The target was a single Cache domain-containing protein from unclassified Betaproteobacteria, and the sequence used may be just one domain of that protein. Its site combined a helical surface, bearing both hydrophobic and polar side chains, with neighboring loops.

Target sequence: MKSIYKTCFSLILAVSLPICSVYADHHMSKFGTRAEAKDLLTRAVNLMKHDSDYALLMMSIGRGGFYNKDLYPFCANENGILTGHPFNVGVDLREFTDIDGLKVGELFFKKAKEGKFAEVKYKFERLEEGVLTKQIYTKISFVTKVAKHVCAVGYYVK

Starting sequence of the 68-residue minibinder: SIEELKEAYEELEESYEQIKEIDKLLESGELSEKQIEYYENNKRATKKFIEYTKKRIEKLIEEIKKAQ

A model of the two together, with the target as the first chain:
Amino acid sequence: MKSIYKTCFSLILAVSLPICSVYADHHMSKFGTRAEAKDLLTRAVNLMKHDSDYALLMMSIGRGGFYNKDLYPFCANENGILTGHPFNVGVDLREFTDIDGLKVGELFFKKAKEGKFAEVKYKFERLEEGVLTKQIYTKISFVTKVAKHVCAVGYYVK
Amino acid sequence: SIEELKEAYEELEESYEQIKEIDKLLESGELSEKQIEYYENNKRATKKFIEYTKKRIEKLIEEIKKAQ
């Protein structure tokens, strides 16, 4: 029990502790790098190939290293609905338009191909521990297709 | 295998503990609307994982019985 308790869900517990939450209110997560984002998407793709239901659940609960720094994988099904996401399960990814009017969701589905990573550059709020910081950054997502899903991991440009 | 079964039980117990901690947070009165939405969604996803894991445990037990 205790060893499992220490894993990815420690981030949720740290946010929840009243004394420790004082530092969590002001604490910005470290920026994930381009290389880390690419590696995370590779690992997500491999798990999706093995057991897509398990992978989507792990993305949604943030376990298995699928929520680290400000990096997380997310996947939408063939109907455009996010089925693996730490905070937006059920949202229609195809409807996503950034603050500059770029139809980001349509680009994700247009560019996603099996066996290779495309890149999409857009504006997005930087997320910290599942909460939007309201600061807008340039985000670059690696995008692919696997197991009939469009999957991505993005990193922020400082 | 027995090791896989142990891992599945550990995942199940961690998931119940996570729901307990989420419920404490939601009852605290200290969360923003966005945090409440996050934890409610996470709780829903964790409940789905519990059901998935229970089915996996049933299958693993059956496999072990057949190997005996």

The starting binder met the site with two helices. On the first, E11 hydrogen-bonded to target Y54, while E14, S15 and Q18 made polar contacts with target R63. On the second, Y38 rested against target F87, A45 against target S60, and F49 and Y52 against the helix carrying target Y54 and L57. Each trial made one mutation in the running best, initially the starting design, and was compared with it. All structures and outcomes here were computed by prediction, and none was tested at the bench.

## Trial 1: K34F

The K34F mutation brought a predicted gain and became the running best. Lysine at this position on the second helix had held no steady contact, whereas phenylalanine packed against target L127 and L132. An aromatic ring plausibly suited these leucines better than a flexible, charged chain.

The binder also shifted. Its Q35 left target V131, while its N41 came to lie against target F87 and hydrogen-bond to the backbone of target H85 and P86. Part of the benefit may therefore have arisen away from the mutation.

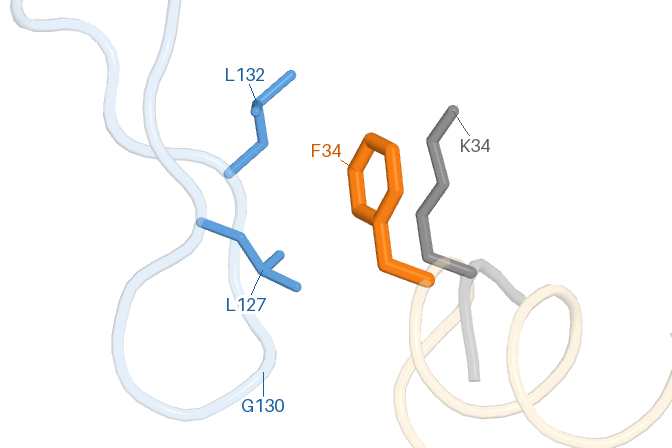
K34F is shown near target L127, G130 and L132, with the old side chain gray, the new one orange and the target's residues blue, as in the other close-ups. The close-ups each come from a single predicted structure, whose polar contacts are dashed; the text follows the consensus of the predictions, so the two can differ.

## Trial 2: Q18N

Shortening Q18 to asparagine on the first helix left the prediction essentially unchanged, and the mutation was not kept. In the running best, glutamine only grazed target R63. Asparagine lay against target V15 in an altered pose, apparently exchanging one marginal contact for another.

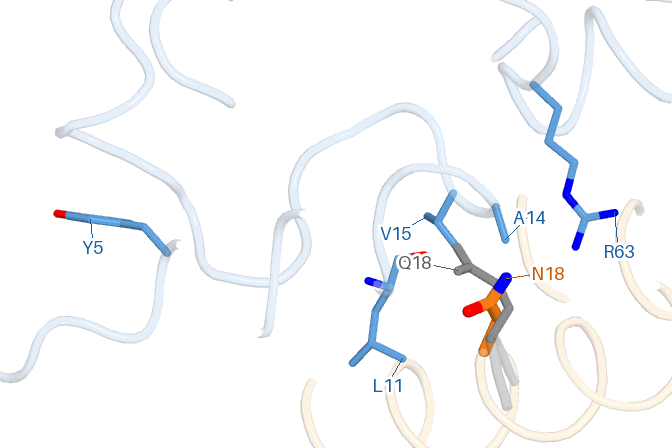
Q18N is shown with target Y5, L11, A14, V15 and R63.

## Trial 3: N42M

N42M led to a predicted loss and was discarded. Asparagine, on the second helix, had hydrogen-bonded to the backbone of target I61. Methionine had no comparable donor and found no lasting contact of its own. As the binder moved, its N41 also lost the bonds to the backbone of target H85 and P86, suggesting that these adjacent asparagines helped hold the helix in place together.

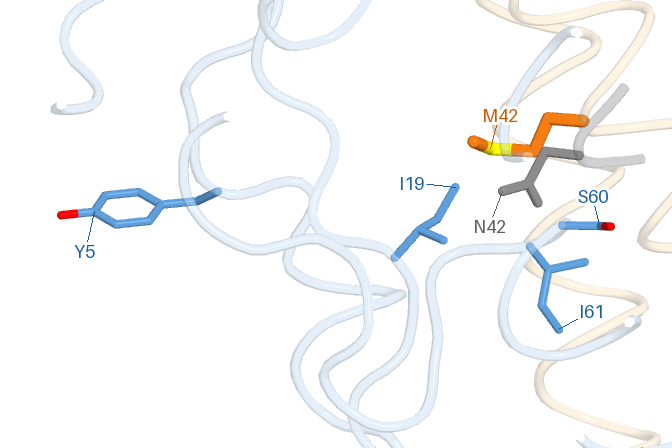
N42M is shown with target Y5, I19, S60 and I61.

## Trial 4: T46V

A large predicted loss followed T46V, so threonine stayed. This second-helix residue had only brushed target I61, and valine, similar in shape but with a methyl in place of the hydroxyl, packed against it. Yet the pose changed, binder N42 lost its hydrogen bond to the backbone of target I61, and binder N41 lost those to target H85 and P86. The new hydrophobic contact seemed to come at the expense of more valuable polar ones.

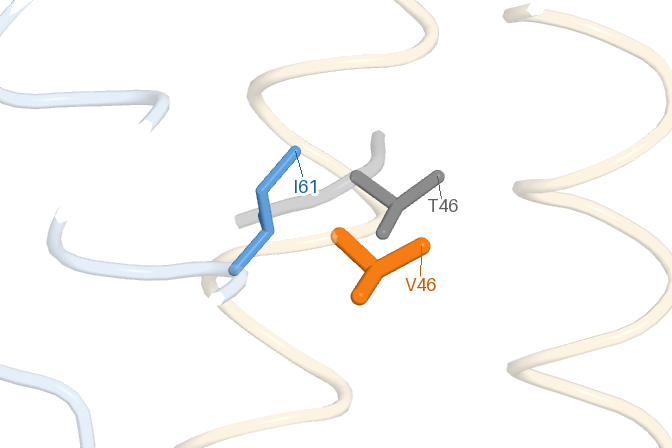
T46V is shown beside target I61.

## Trial 5: N41W

Replacing N41 with tryptophan caused a large predicted loss and was rejected. From the second helix, asparagine had bonded to the backbone of target H85 and P86 and leaned on target F87. The variant could not be placed reliably on the target, so its contacts were unknown. A bulky, rigid indole probably could neither fit against this loop nor reproduce the amide's hydrogen bonds.

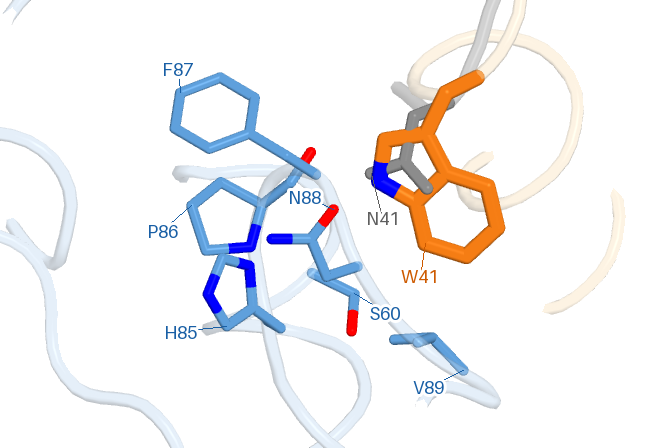
N41W is shown with target S60 and the loop from H85 to V89.

## Trial 6: F34E

With F34E the result was a predicted loss, and phenylalanine was retained. The packing against target L127 and L132 disappeared, and glutamate merely skimmed target V131. In the shifted pose, binder N41 gave up its bonds to target H85 and P86 and its packing on target F87, bonding to the F87 backbone instead. Both lysine and glutamate had now fared worse than phenylalanine here, which pointed to a preference for a hydrophobic group over a charge of either sign.

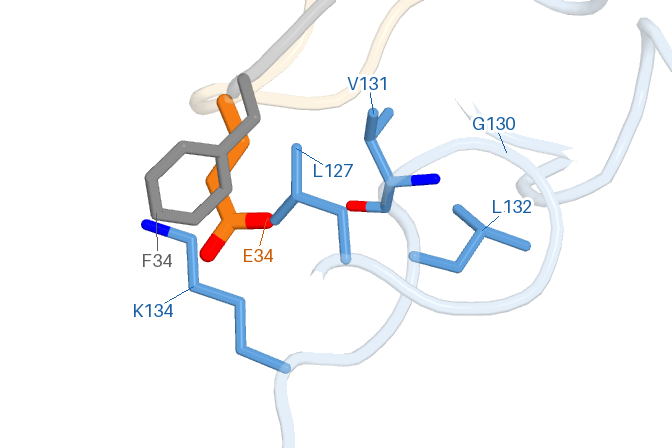
F34E is shown with target L127, G130, V131, L132 and K134.

## Trial 7: E17Q

E17Q made no appreciable predicted difference and was set aside. Neither side chain at this first-helix position kept a steady contact with the target. Although the pose moved, the negative charge appeared to play little part in recognition.

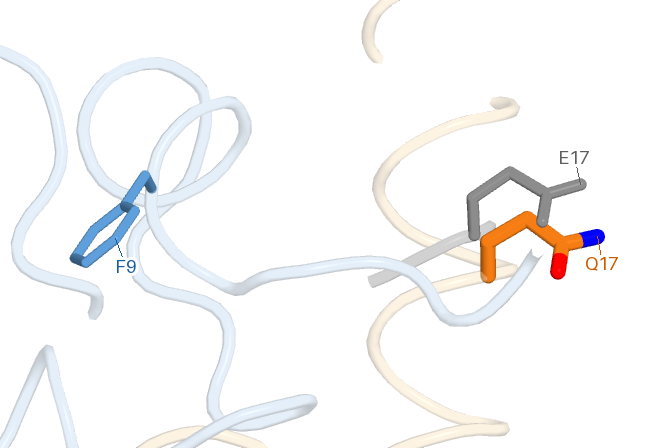
E17Q is shown with target F9.

## Trial 8: F49Q

The F49Q mutation produced a large predicted loss and went no further. Phenylalanine on the second helix had packed against target Y54, L57 and M58, a patch of aromatic and aliphatic side chains. With glutamine, no trustworthy arrangement of the complex emerged. A smaller, polar side chain would cover such a patch poorly, so F49 was likely a main hydrophobic anchor.

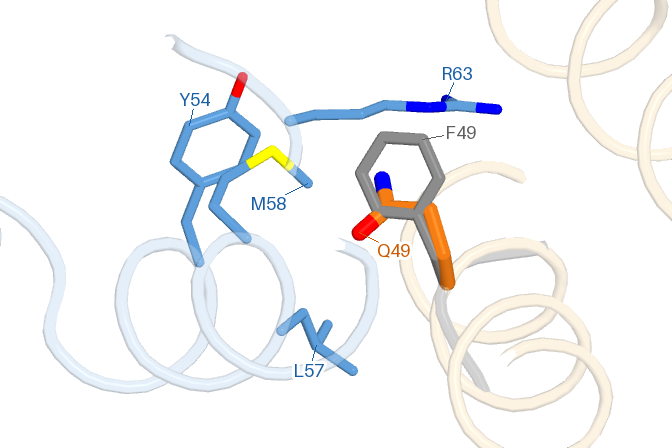
F49Q is shown with target Y54, L57, M58 and R63, the variant laid onto the earlier design's pose.

## Trial 9: L31I

Exchanging L31 for isoleucine was neutral in the prediction, and leucine remained. The residue sat in the loop between the binder's helices, where neither isomer engaged the target consistently. The pose shifted, but the different branching seemed to matter little.

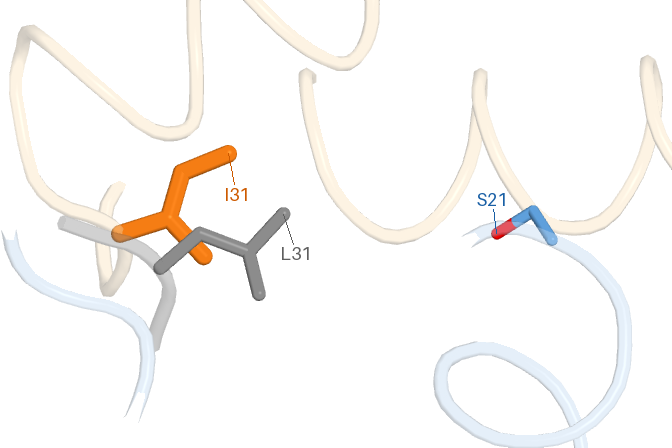
L31I is shown with target S21.

## Trial 10: Y52H

Y52H came out as a predicted loss and was dropped. Tyrosine on the second helix had hydrogen-bonded to target D51 while packing against target Y54 and L57. Histidine preserved the packing but not the bond, probably because its shorter side chain lacked the reach. The binder also moved, and its N41 lost hold of target H85, P86 and F87, so the cost may have extended along the helix.

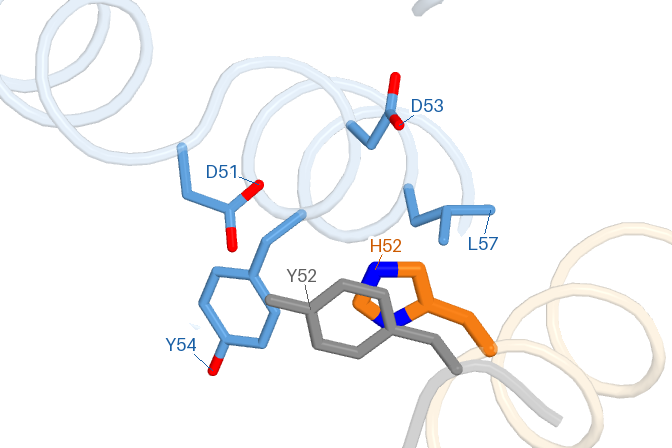
Y52H is shown with target D51, D53, Y54 and L57.

## Trial 11: N41Q

Lengthening N41 to glutamine gave a predicted gain, and the variant took over as the running best. In an adjusted pose, glutamine kept the hydrogen bonds to the backbone of target H85 and P86 and added bonds to the backbone of target N88 and V89. It also packed against target V89 as well as F87.

The extra methylene presumably carried the amide, which can both donate and accept hydrogen bonds, farther into the loop. Taken with N41W, this suggested that the position had room for added length, provided the side chain stayed slender and polar.

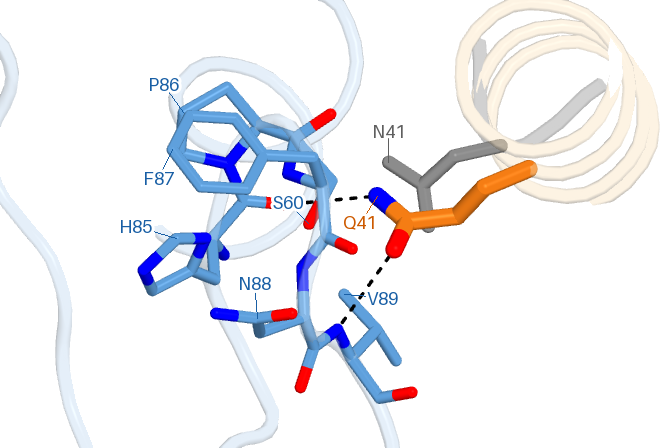
N41Q is shown with target S60 and the loop from H85 to V89.

## Trial 12: Y52R

Arginine in place of Y52 resulted in a predicted loss and was not adopted. In the running best, tyrosine hydrogen-bonded to target D51 and packed against target D51, D53, Y54 and L57. Arginine formed a salt bridge with target D51 as the pose shifted, but kept only the packing on target Y54. Histidine had preserved packing without the polar bond, and arginine did roughly the reverse. Tyrosine's advantage seemed to lie in supplying both.

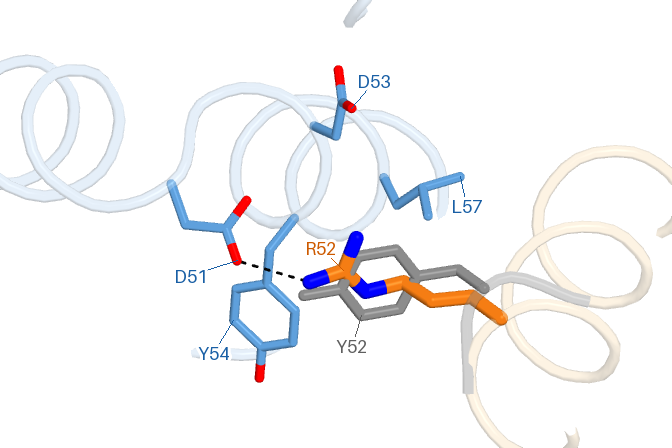
Y52R is shown with target D51, D53, Y54 and L57.

## Trial 13: A45M

A45M yielded a predicted gain and was carried forward in the running best. Alanine on the second helix had touched only target S60. With some movement of the binder, methionine kept that contact and extended to target V89, in the loop already held by binder Q41. Its flexible, nonpolar chain probably filled space that a methyl group had left open. The same amino acid had been unfavorable at binder position 42, where it displaced a hydrogen bond.

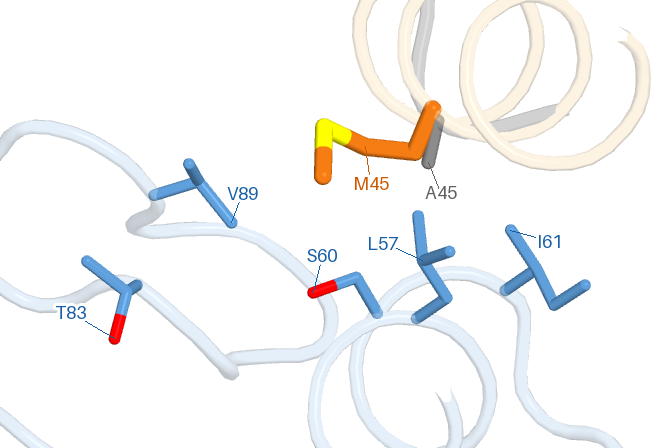
A45M is shown with target L57, S60, I61, T83 and V89, the old binder laid onto the new pose.

## Trial 14: Q18W

The prediction showed a gain for Q18W, which became the new running best. By this stage, glutamine on the first helix packed against target I19 and hydrogen-bonded to target R63. Tryptophan made only glancing contact with target R63, and the pose changed. These contacts did not explain the improvement, though together with the neutral Q18N they suggested that glutamine's own interactions were dispensable.

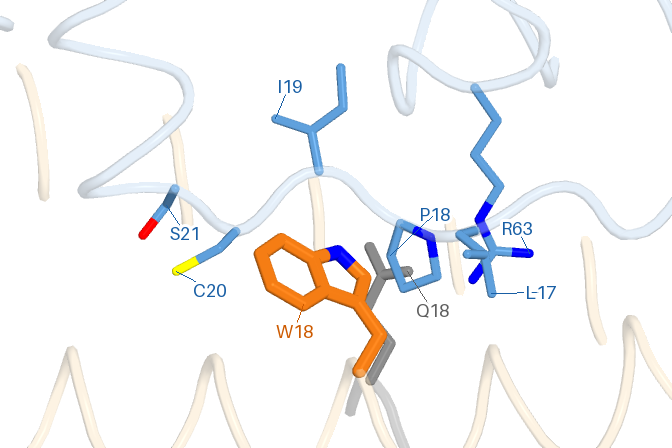
Q18W is shown with target L17, P18, I19, C20, S21 and R63.

## Trial 15: S15R

S15R incurred a large predicted loss, and serine was kept. From the first helix, its small hydroxyl group had hydrogen-bonded to target R63. The arginine variant had no dependable placement on the target. A long, positive side chain facing another arginine could have caused crowding, repulsion or both, and this trial could not separate those effects from loss of the bond.

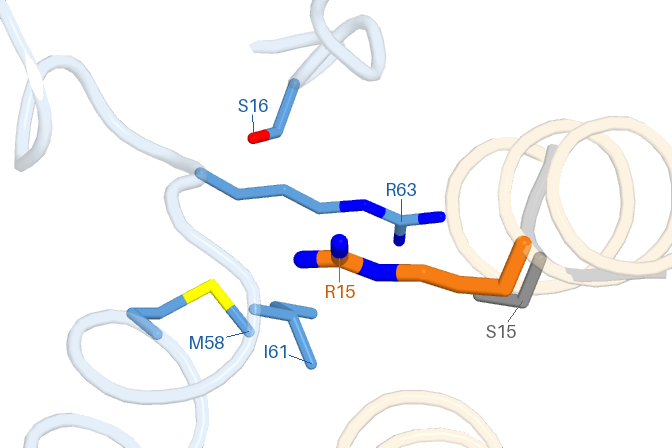
S15R is shown with target S16, M58, I61 and R63, the variant laid onto the earlier design's pose.

## Trial 16: Q35E

The predicted outcome held level with Q35E, which was not retained. Glutamine, near the start of the second helix, had no persistent contact. Glutamate lay against target G130, and in the shifted pose binder S32 hydrogen-bonded to that glycine's backbone. These peripheral additions evidently contributed little overall.

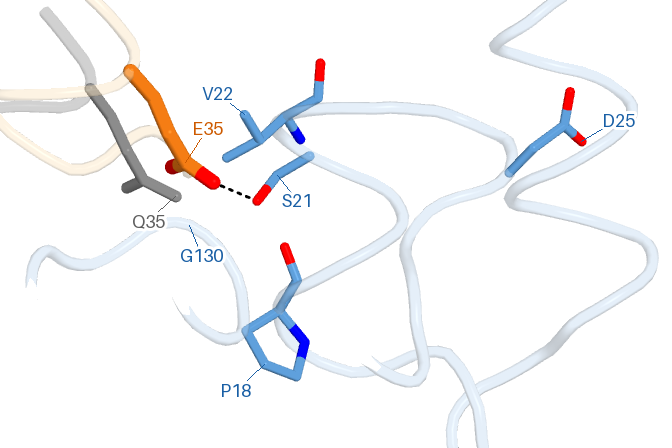
Q35E is shown with target P18, S21, V22, D25 and G130.

## Trial 17: E7Q

E7Q brought neither a predicted gain nor a loss, and the running best stood. This position, early in the first helix, made no steady target contact with either side chain. The pose moved enough for binder Q35 to meet target G130, again without evident benefit.

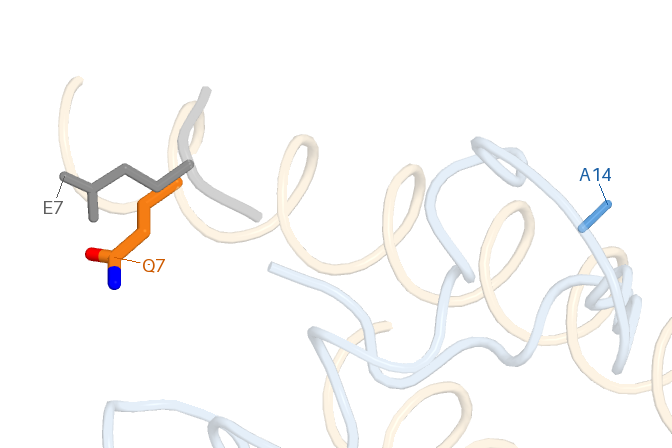
E7Q is shown with target A14.

## The final design and the target's preferences

The best design overall was that of trial 14, carrying K34F, N41Q, A45M and Q18W. It represented a large predicted gain over the start, and its interface was modelled with confidence.

Final sequence: SIEELKEAYEELEESYEWIKEIDKLLESGELSEFQIEYYEQNKRMTKKFIEYTKKRIEKLIEEIKKAQ

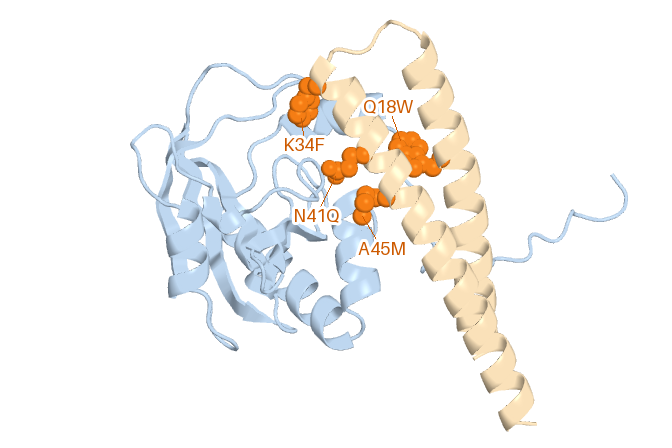
The whole final complex is shown with the target pale blue, the binder pale orange and the side chains that differ from the start as orange spheres.

The predictions favored an interface carried mainly by the binder's second helix. They called for a hydrophobic ring at F49, against target Y54, L57, M58 and I61, and another at F34, which ended up against target F87 and L127. Methionine at binder position 45 spanned target S60 and V89, and tyrosine at 52 combined packing with a hydrogen bond to target D51. Between these anchors, the preference was for amides that bonded to the target's backbone: Q41 to the loop from H85 to V89, and N42 to I61. On the first helix, small, polar S15 suited target R63, and tryptophan was favored at 18 for unclear reasons. Binder E11, Y38 and Y39 also contacted target Y54, F87 and S21, respectively, but were never varied.

The predictions argued against a charge at binder position 34, a bulky ring at 41, a polar replacement at 49, arginine at 15, and substitutes at 52 that did only part of tyrosine's job. They also disfavored making 42 or 46 more hydrophobic, which cost backbone hydrogen bonds in both cases. Conservative mutations at 7, 17, 31 and 35 made little difference. Added contact was generally favored where it extended the central interface while leaving those backbone bonds intact.